A nanobody against NrdH-redoxin, mutant by mutant

The starting design is a 121-residue nanobody that sits against a helix and the neighbouring strands of its target, NrdH-redoxin from Bacillales.

Target sequence: MSSSKKIVLWSRKGCQACQELKAFLAEKGYSYENVDVEGRDYLRDILELKYGVRHVPVVEIGSHGIYEGITDSDFARIERLLSGSERSGGES

Starting nanobody: QVQLVESGGALVQPGGSLRLSCAASGFTSSHSITRWYRQAPGKEREWVAGINPKIGYKKYEDSVKGRFTISRDDARNTVYLQMNSLKPEDTAVYYCAKIELDFGYNLDTYWGQGTQVTVSS

Numbering runs sequentially along each chain, without an antibody scheme. The binder's CDR1 and CDR2 loops meet the target helix from Glu48 to Tyr51, while CDR3 spans helix and strands. Every structure and outcome here is computed, and none comes from an experiment. Each mutant is compared with the working design, the best so far.

Problem: What do p.Asn52Phe in CDR2 and p.Asp102Lys, p.Gly104Leu and p.Tyr105Leu in CDR3 do together?

Solution: Predicted binding is reduced. Binder Asn52 originally hydrogen-bonds to the backbone of target Leu49 and Lys50, which phenylalanine's side chain cannot do, and binder Tyr105 covers target Val35, Leu43 and Ile46. The mutant has no reliable pose, so the cause stays open.

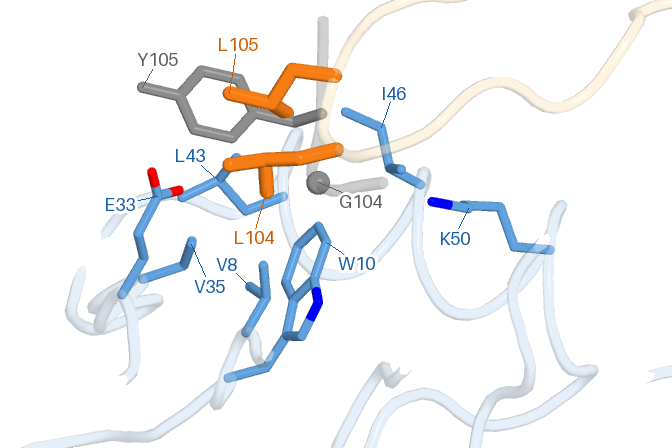
Mutations p.Gly104Leu and p.Tyr105Leu near target Val35, Leu43 and Lys50, with old side chains gray, new ones orange and target residues blue. Here and below, any dashes link polar atoms that lie close in one sampled model; the text goes by what most predictions agree on, which may be fewer bonds.

Problem: How does p.Gly104Val fare alone?

Solution: It is predicted to bind worse. The backbone of binder Gly104 hydrogen-bonds to target Lys50 and Glu60. The mutant's placement is uncertain, but a branched side chain plausibly obstructs this close approach or strains the loop.

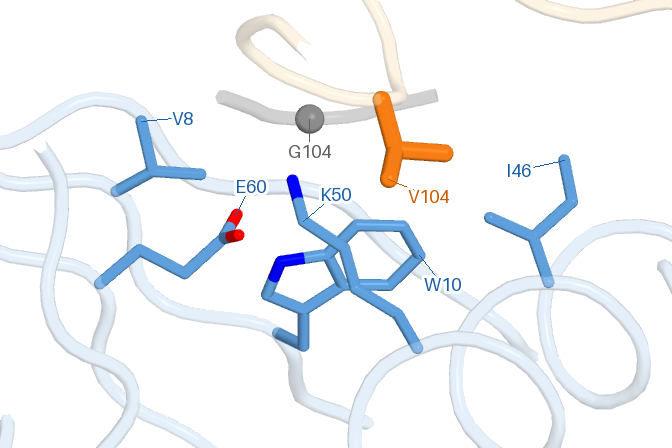
Mutation p.Gly104Val beside target Val8, Lys50 and Glu60.

Problem: What follows from p.Tyr57Pro, p.Asp102Ile, p.Phe103Leu and p.Gly104Arg?

Solution: Predicted binding falls, and no dependable pose emerges. The mutant gives up binder Tyr57, which hydrogen-bonds to target Glu48, and binder Phe103, whose ring lies among target Lys6, Val8, Glu60, Ile61, Gly62 and Tyr67. Losing the glycine might suffice by itself.

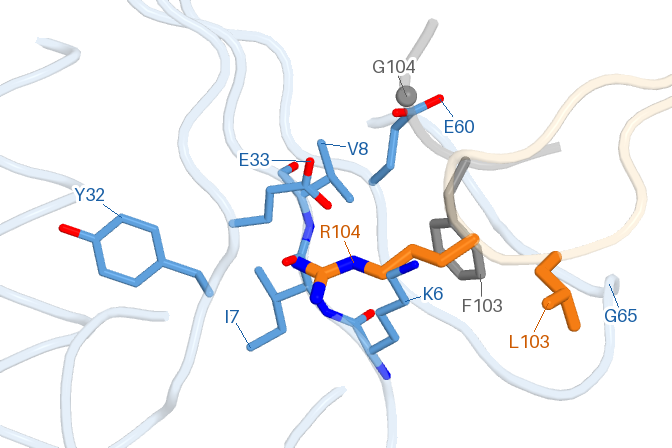
Mutations p.Phe103Leu and p.Gly104Arg, overlaid on the earlier pose, near target Lys6, Val8 and Glu60.

Problem: What about p.Arg35Trp, p.Asn52Thr, p.Phe103Tyr and p.Gly104Glu?

Solution: This mutant is predicted to bind worse. Binder Arg35 only grazes target Leu49 beforehand, whereas the glycine's replacement could bring bulk and like charge toward target Glu60. Without a trustworthy pose, that remains conjecture.

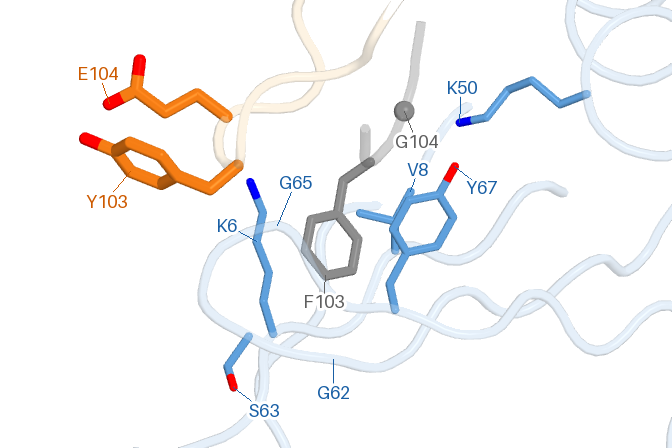
Mutations p.Phe103Tyr and p.Gly104Glu, overlaid on the earlier pose, near target Val8, Lys50 and Tyr67.

Problem: Where do p.Ile33Trp, p.Asn52Leu, p.Asp102Tyr and p.Leu107Asp lead?

Solution: They reduce predicted binding. In the working design, binder Ile33 rests on target Leu49, and binder Leu107 brushes target Ile46 and Lys50. Tryptophan may crowd this helix and aspartate may suit its greasy face poorly, though the mutant cannot be placed with confidence.

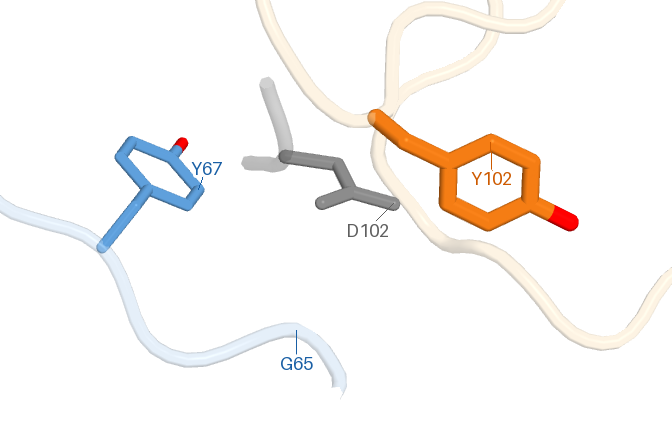
Mutation p.Asp102Tyr beside target Gly65 and Tyr67.

Problem: How does the pair p.Ile55Tyr and p.Ile99Asp compare?

Solution: Predicted binding is weaker, and the pose is unresolved. Binder Ile55 normally lies against target Tyr51, with binder Ile99 at the edge of target Leu49. A charge beside that leucine could be costly, but the mutations are not tested separately.

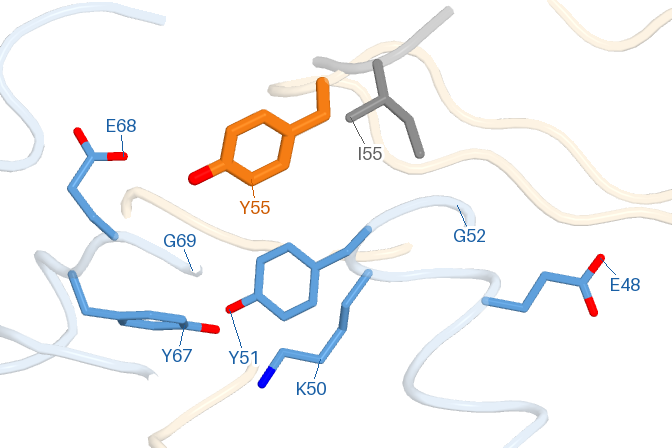
Mutation p.Ile55Tyr near target Lys50, Tyr51 and Gly52.

Problem: What happens with p.Ile33Leu, p.Ile55Gln, p.Asp102Asn and p.Tyr105Gly?

Solution: The mutant is predicted to bind worse. Glycine leaves no side chain to cover target Val35, Leu43 and Ile46, and glutamine offers target Tyr51 a more polar partner. Lost hydrophobic packing is a reasonable guess, with no firm pose to confirm it.

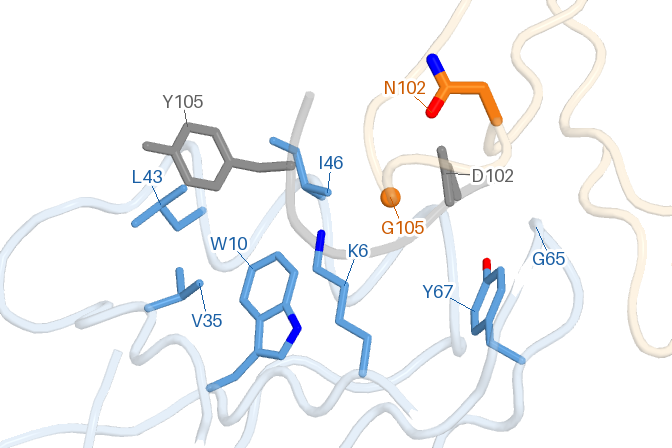
Mutations p.Tyr105Gly and p.Asp102Asn, overlaid on the earlier pose, near target Val35, Leu43 and Tyr67.

Problem: What does p.Asp102Gly do alone?

Solution: Predicted binding is essentially unchanged. Binder residue 102 hydrogen-bonds to target Lys50 through its backbone, and glycine keeps that bond, which may explain the tolerance. Binder Tyr105 loses touch with target Ile46. The mutation is not kept.

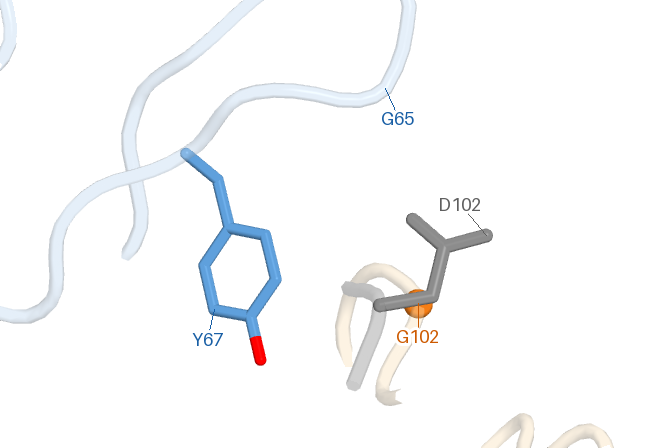
Mutation p.Asp102Gly beside target Gly65 and Tyr67.

Problem: What is the effect of p.Ile55Trp in CDR2?

Solution: Predicted binding stays about level. Tryptophan retains the contact with target Tyr51 and reaches target Gly52, but binder Tyr57 loses its packing and hydrogen bond with target Glu48. Gain and loss may cancel, and isoleucine stays.

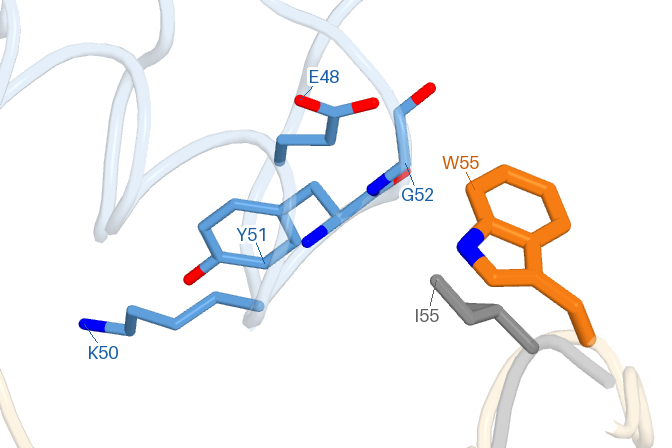
Mutation p.Ile55Trp near target Glu48, Tyr51 and Gly52.

Problem: How do p.Pro53Ser, p.Lys54Ala, p.Asp102Gly and p.Leu107Phe fare?

Solution: They make little difference to predicted binding. Binder positions 53, 54 and 107 have at most marginal contact before or after. The new glycine's backbone bonds to target Tyr67 as well as Lys50, and binder Ser30 and His31 pick up target Gly65 and Tyr67, respectively. These additions bring no evident benefit, so the starting sequence remains the working design.

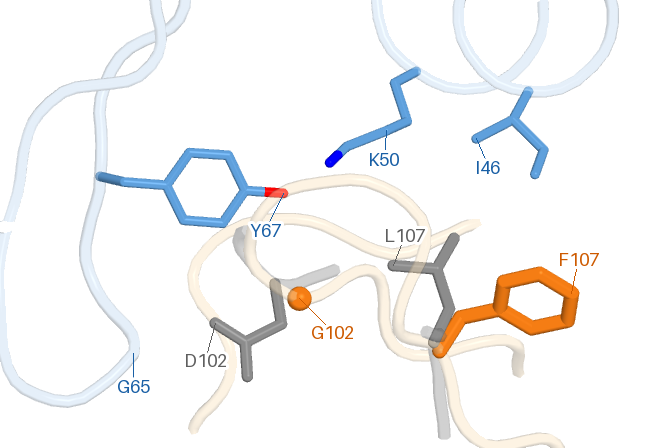
Mutations p.Asp102Gly and p.Leu107Phe near target Ile46, Lys50 and Tyr67.

Problem: What comes of pairing p.Phe103Tyr with p.Gly104Lys?

Solution: Predicted binding drops, leaving no credible pose. Tyrosine adds a hydroxyl to a closely surrounded ring, and lysine adds a long side chain where the backbone meets target Lys50 and Glu60. Every replacement of binder Gly104 has accompanied a loss, whatever its charge, suggesting a constraint of space or backbone shape.

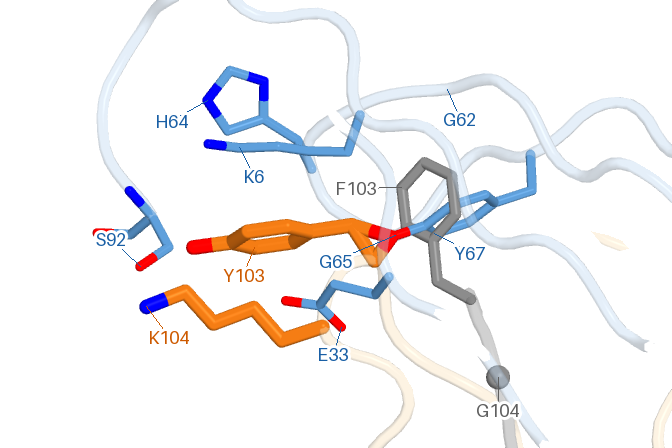
Mutations p.Phe103Tyr and p.Gly104Lys near target Lys6, Gly62 and Tyr67.

Problem: How does p.Leu101Phe in CDR3 compare?

Solution: It is predicted to bind far better and becomes the working design. Leucine leans on target Tyr67, whereas phenylalanine settles against target Ile46, Leu49 and Lys50 while its backbone hydrogen-bonds to that tyrosine. Binder His31 gains contact with target Tyr67, and binder Phe103 with target Ser63. Covering the helix's nonpolar face seems to outweigh the contacts that binder Tyr57 and Tyr105 lose with target Glu48 and Ile46, respectively.

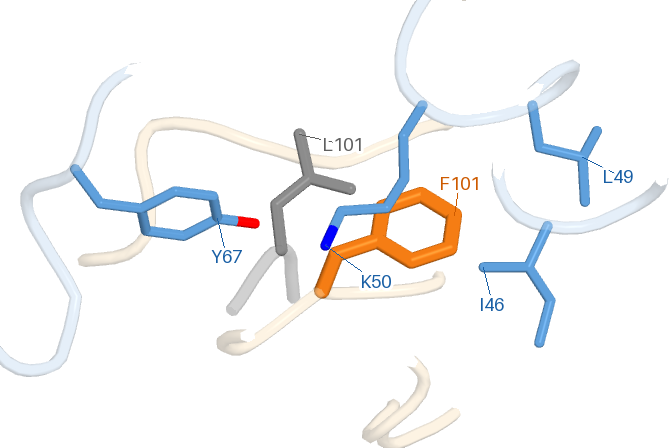
Mutation p.Leu101Phe among target Ile46, Leu49, Lys50 and Tyr67.

Problem: What do p.Ser29Leu and p.His31Tyr do in CDR1?

Solution: Predicted binding is reduced. Binder His31 lies against target Tyr51 and Tyr67 and hydrogen-bonds to the latter's backbone, while binder Ser29 skims target Gly65. Neither replacement holds a steady contact. Binder Tyr57 regains target Glu48, but binder Lys59 nears the like-charged target Arg54. Losing the histidine's contacts is a likely cause, though it is not isolated.

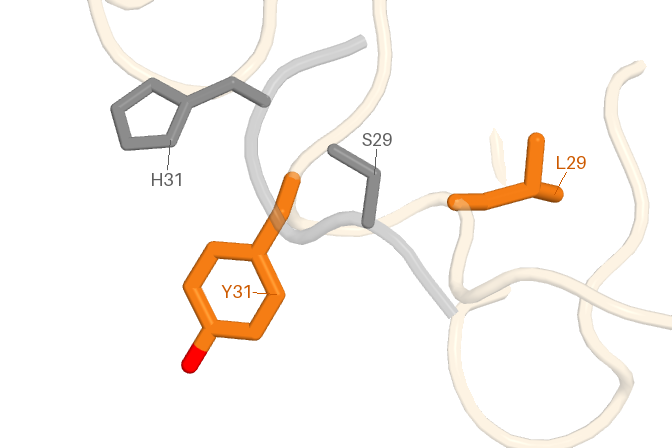
Mutations p.His31Tyr and p.Ser29Leu, with the old binder laid onto the new pose and no target residue near enough to draw.

Problem: What results from p.Arg35Phe with p.Leu107Phe?

Solution: Predicted binding is improved, and both are carried forward. Binder Phe35 packs against target Leu49, which arginine only grazes, while binder residue 107 stays at the fringe of target Ile46. The contacts suggest better hydrophobic cover of the helix, but neither mutation can take sole credit.

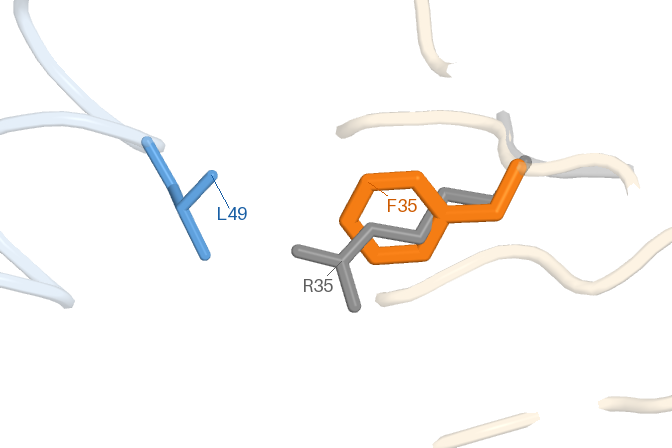
Mutation p.Arg35Phe beside target Leu49.

Problem: Where do p.Ile33Ala, p.Phe35Arg, p.Phe101Leu and p.Tyr105Met lead?

Solution: This mutant is predicted to bind better and becomes the working design. Binder Ala33 and the restored Arg35 both touch target Leu49, and the arginine now forms a salt bridge with target Asp45. The restored binder Leu101 keeps phenylalanine's packing on the helix, though not its backbone bond, so placement may matter more than aromaticity. Flexible binder Met105 reaches target Trp10 as well as Val35 and Leu43. Elsewhere, binder Lys59 gains a salt bridge with target Glu48, while binder Ser30 releases target Gly65. The gain belongs to the combination.

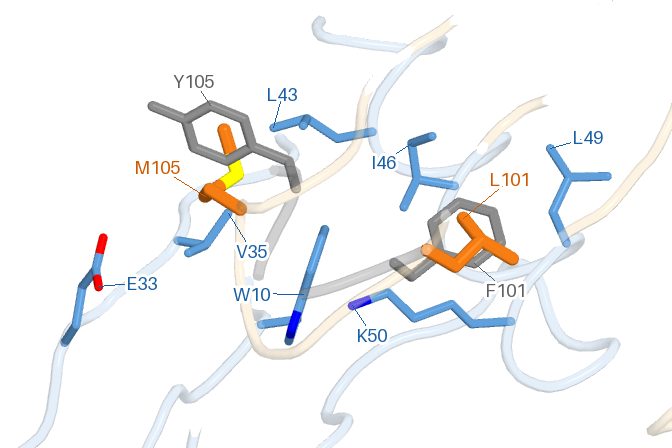
Mutations p.Phe101Leu and p.Tyr105Met near target Trp10, Val35, Ile46 and Leu49.

Problem: What about p.Ala33Val, p.Pro53Ser, p.Asp102Gly and p.Met105Tyr?

Solution: Predicted binding is greatly reduced. In the working design, binder Asp102 hydrogen-bonds to target His64 and the backbone of target Gly65. Glycine forfeits these, keeping the backbone bond to target Lys50 and adding one to Tyr67. Binder Tyr105 trades target Trp10 for Ile46, and binder residue 53 remains out of contact. Binder Val33 still meets target Leu49, but the salt bridge to target Asp45 disappears. The causes cannot be separated, yet a mutation tolerated earlier may be costly in a new setting.

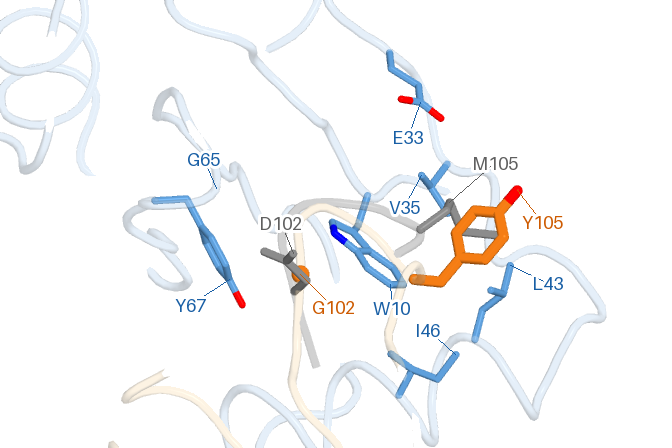
Mutations p.Asp102Gly and p.Met105Tyr near target Trp10, Ile46, Gly65 and Tyr67.

Problem: What does p.Ile99Leu do in CDR3?

Solution: It is predicted to bind worse. Binder Ile99 sits against target Leu49, whereas leucine only brushes target Ile46 and Leu49. Binder Ile55 also slips off target Lys50, and binder Leu101 off target Ile46. Since the side chains are isomers, the position of the branch probably matters.

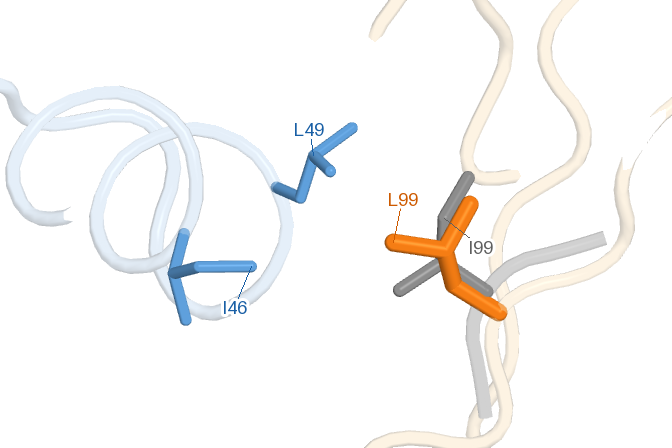
Mutation p.Ile99Leu beside target Ile46 and Leu49.

The best design overall is the working design produced by p.Ile33Ala, p.Phe35Arg, p.Phe101Leu and p.Tyr105Met. It is predicted to bind far better than the start, from which it differs only by p.Ile33Ala, p.Tyr105Met and p.Leu107Phe, and its interface is modelled with confidence.

Final nanobody: QVQLVESGGALVQPGGSLRLSCAASGFTSSHSATRWYRQAPGKEREWVAGINPKIGYKKYEDSVKGRFTISRDDARNTVYLQMNSLKPEDTAVYYCAKIELDFGMNFDTYWGQGTQVTVSS

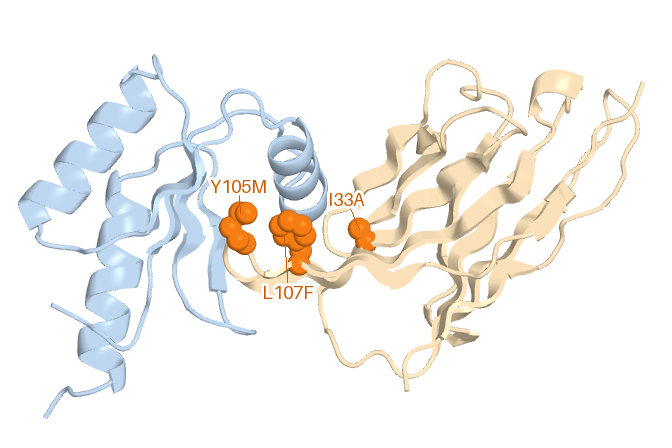
The final complex, with the target pale blue, the binder pale orange and the side chains that differ from the start as orange spheres.

What does this target want from a binder? The predictions favor close hydrophobic cover of its helix at Ile46 and Leu49, supplied by the binder's small Ala33, branched Ile99, leucine or phenylalanine at 101, and Phe107. Over the target's strands, they favor an aromatic binder Phe103, a Gly104 whose backbone can reach target Lys50 and Glu60, and a flexible, nonpolar binder Met105 beside target Trp10.

Around that core, they favor polar partners: binder Arg35 and Lys59 for target Asp45 and Glu48, binder His31 for target Tyr67, binder Asn52 for the helix backbone, and binder Asp102 for target His64. Many of these preferences rest on combined mutations, as do the cautions against charge at binder positions 99 and 107 and against stripping the side chain from 105. The most direct predicted warnings are to avoid a side chain at binder position 104 and to leave the shape of binder Ile99 alone.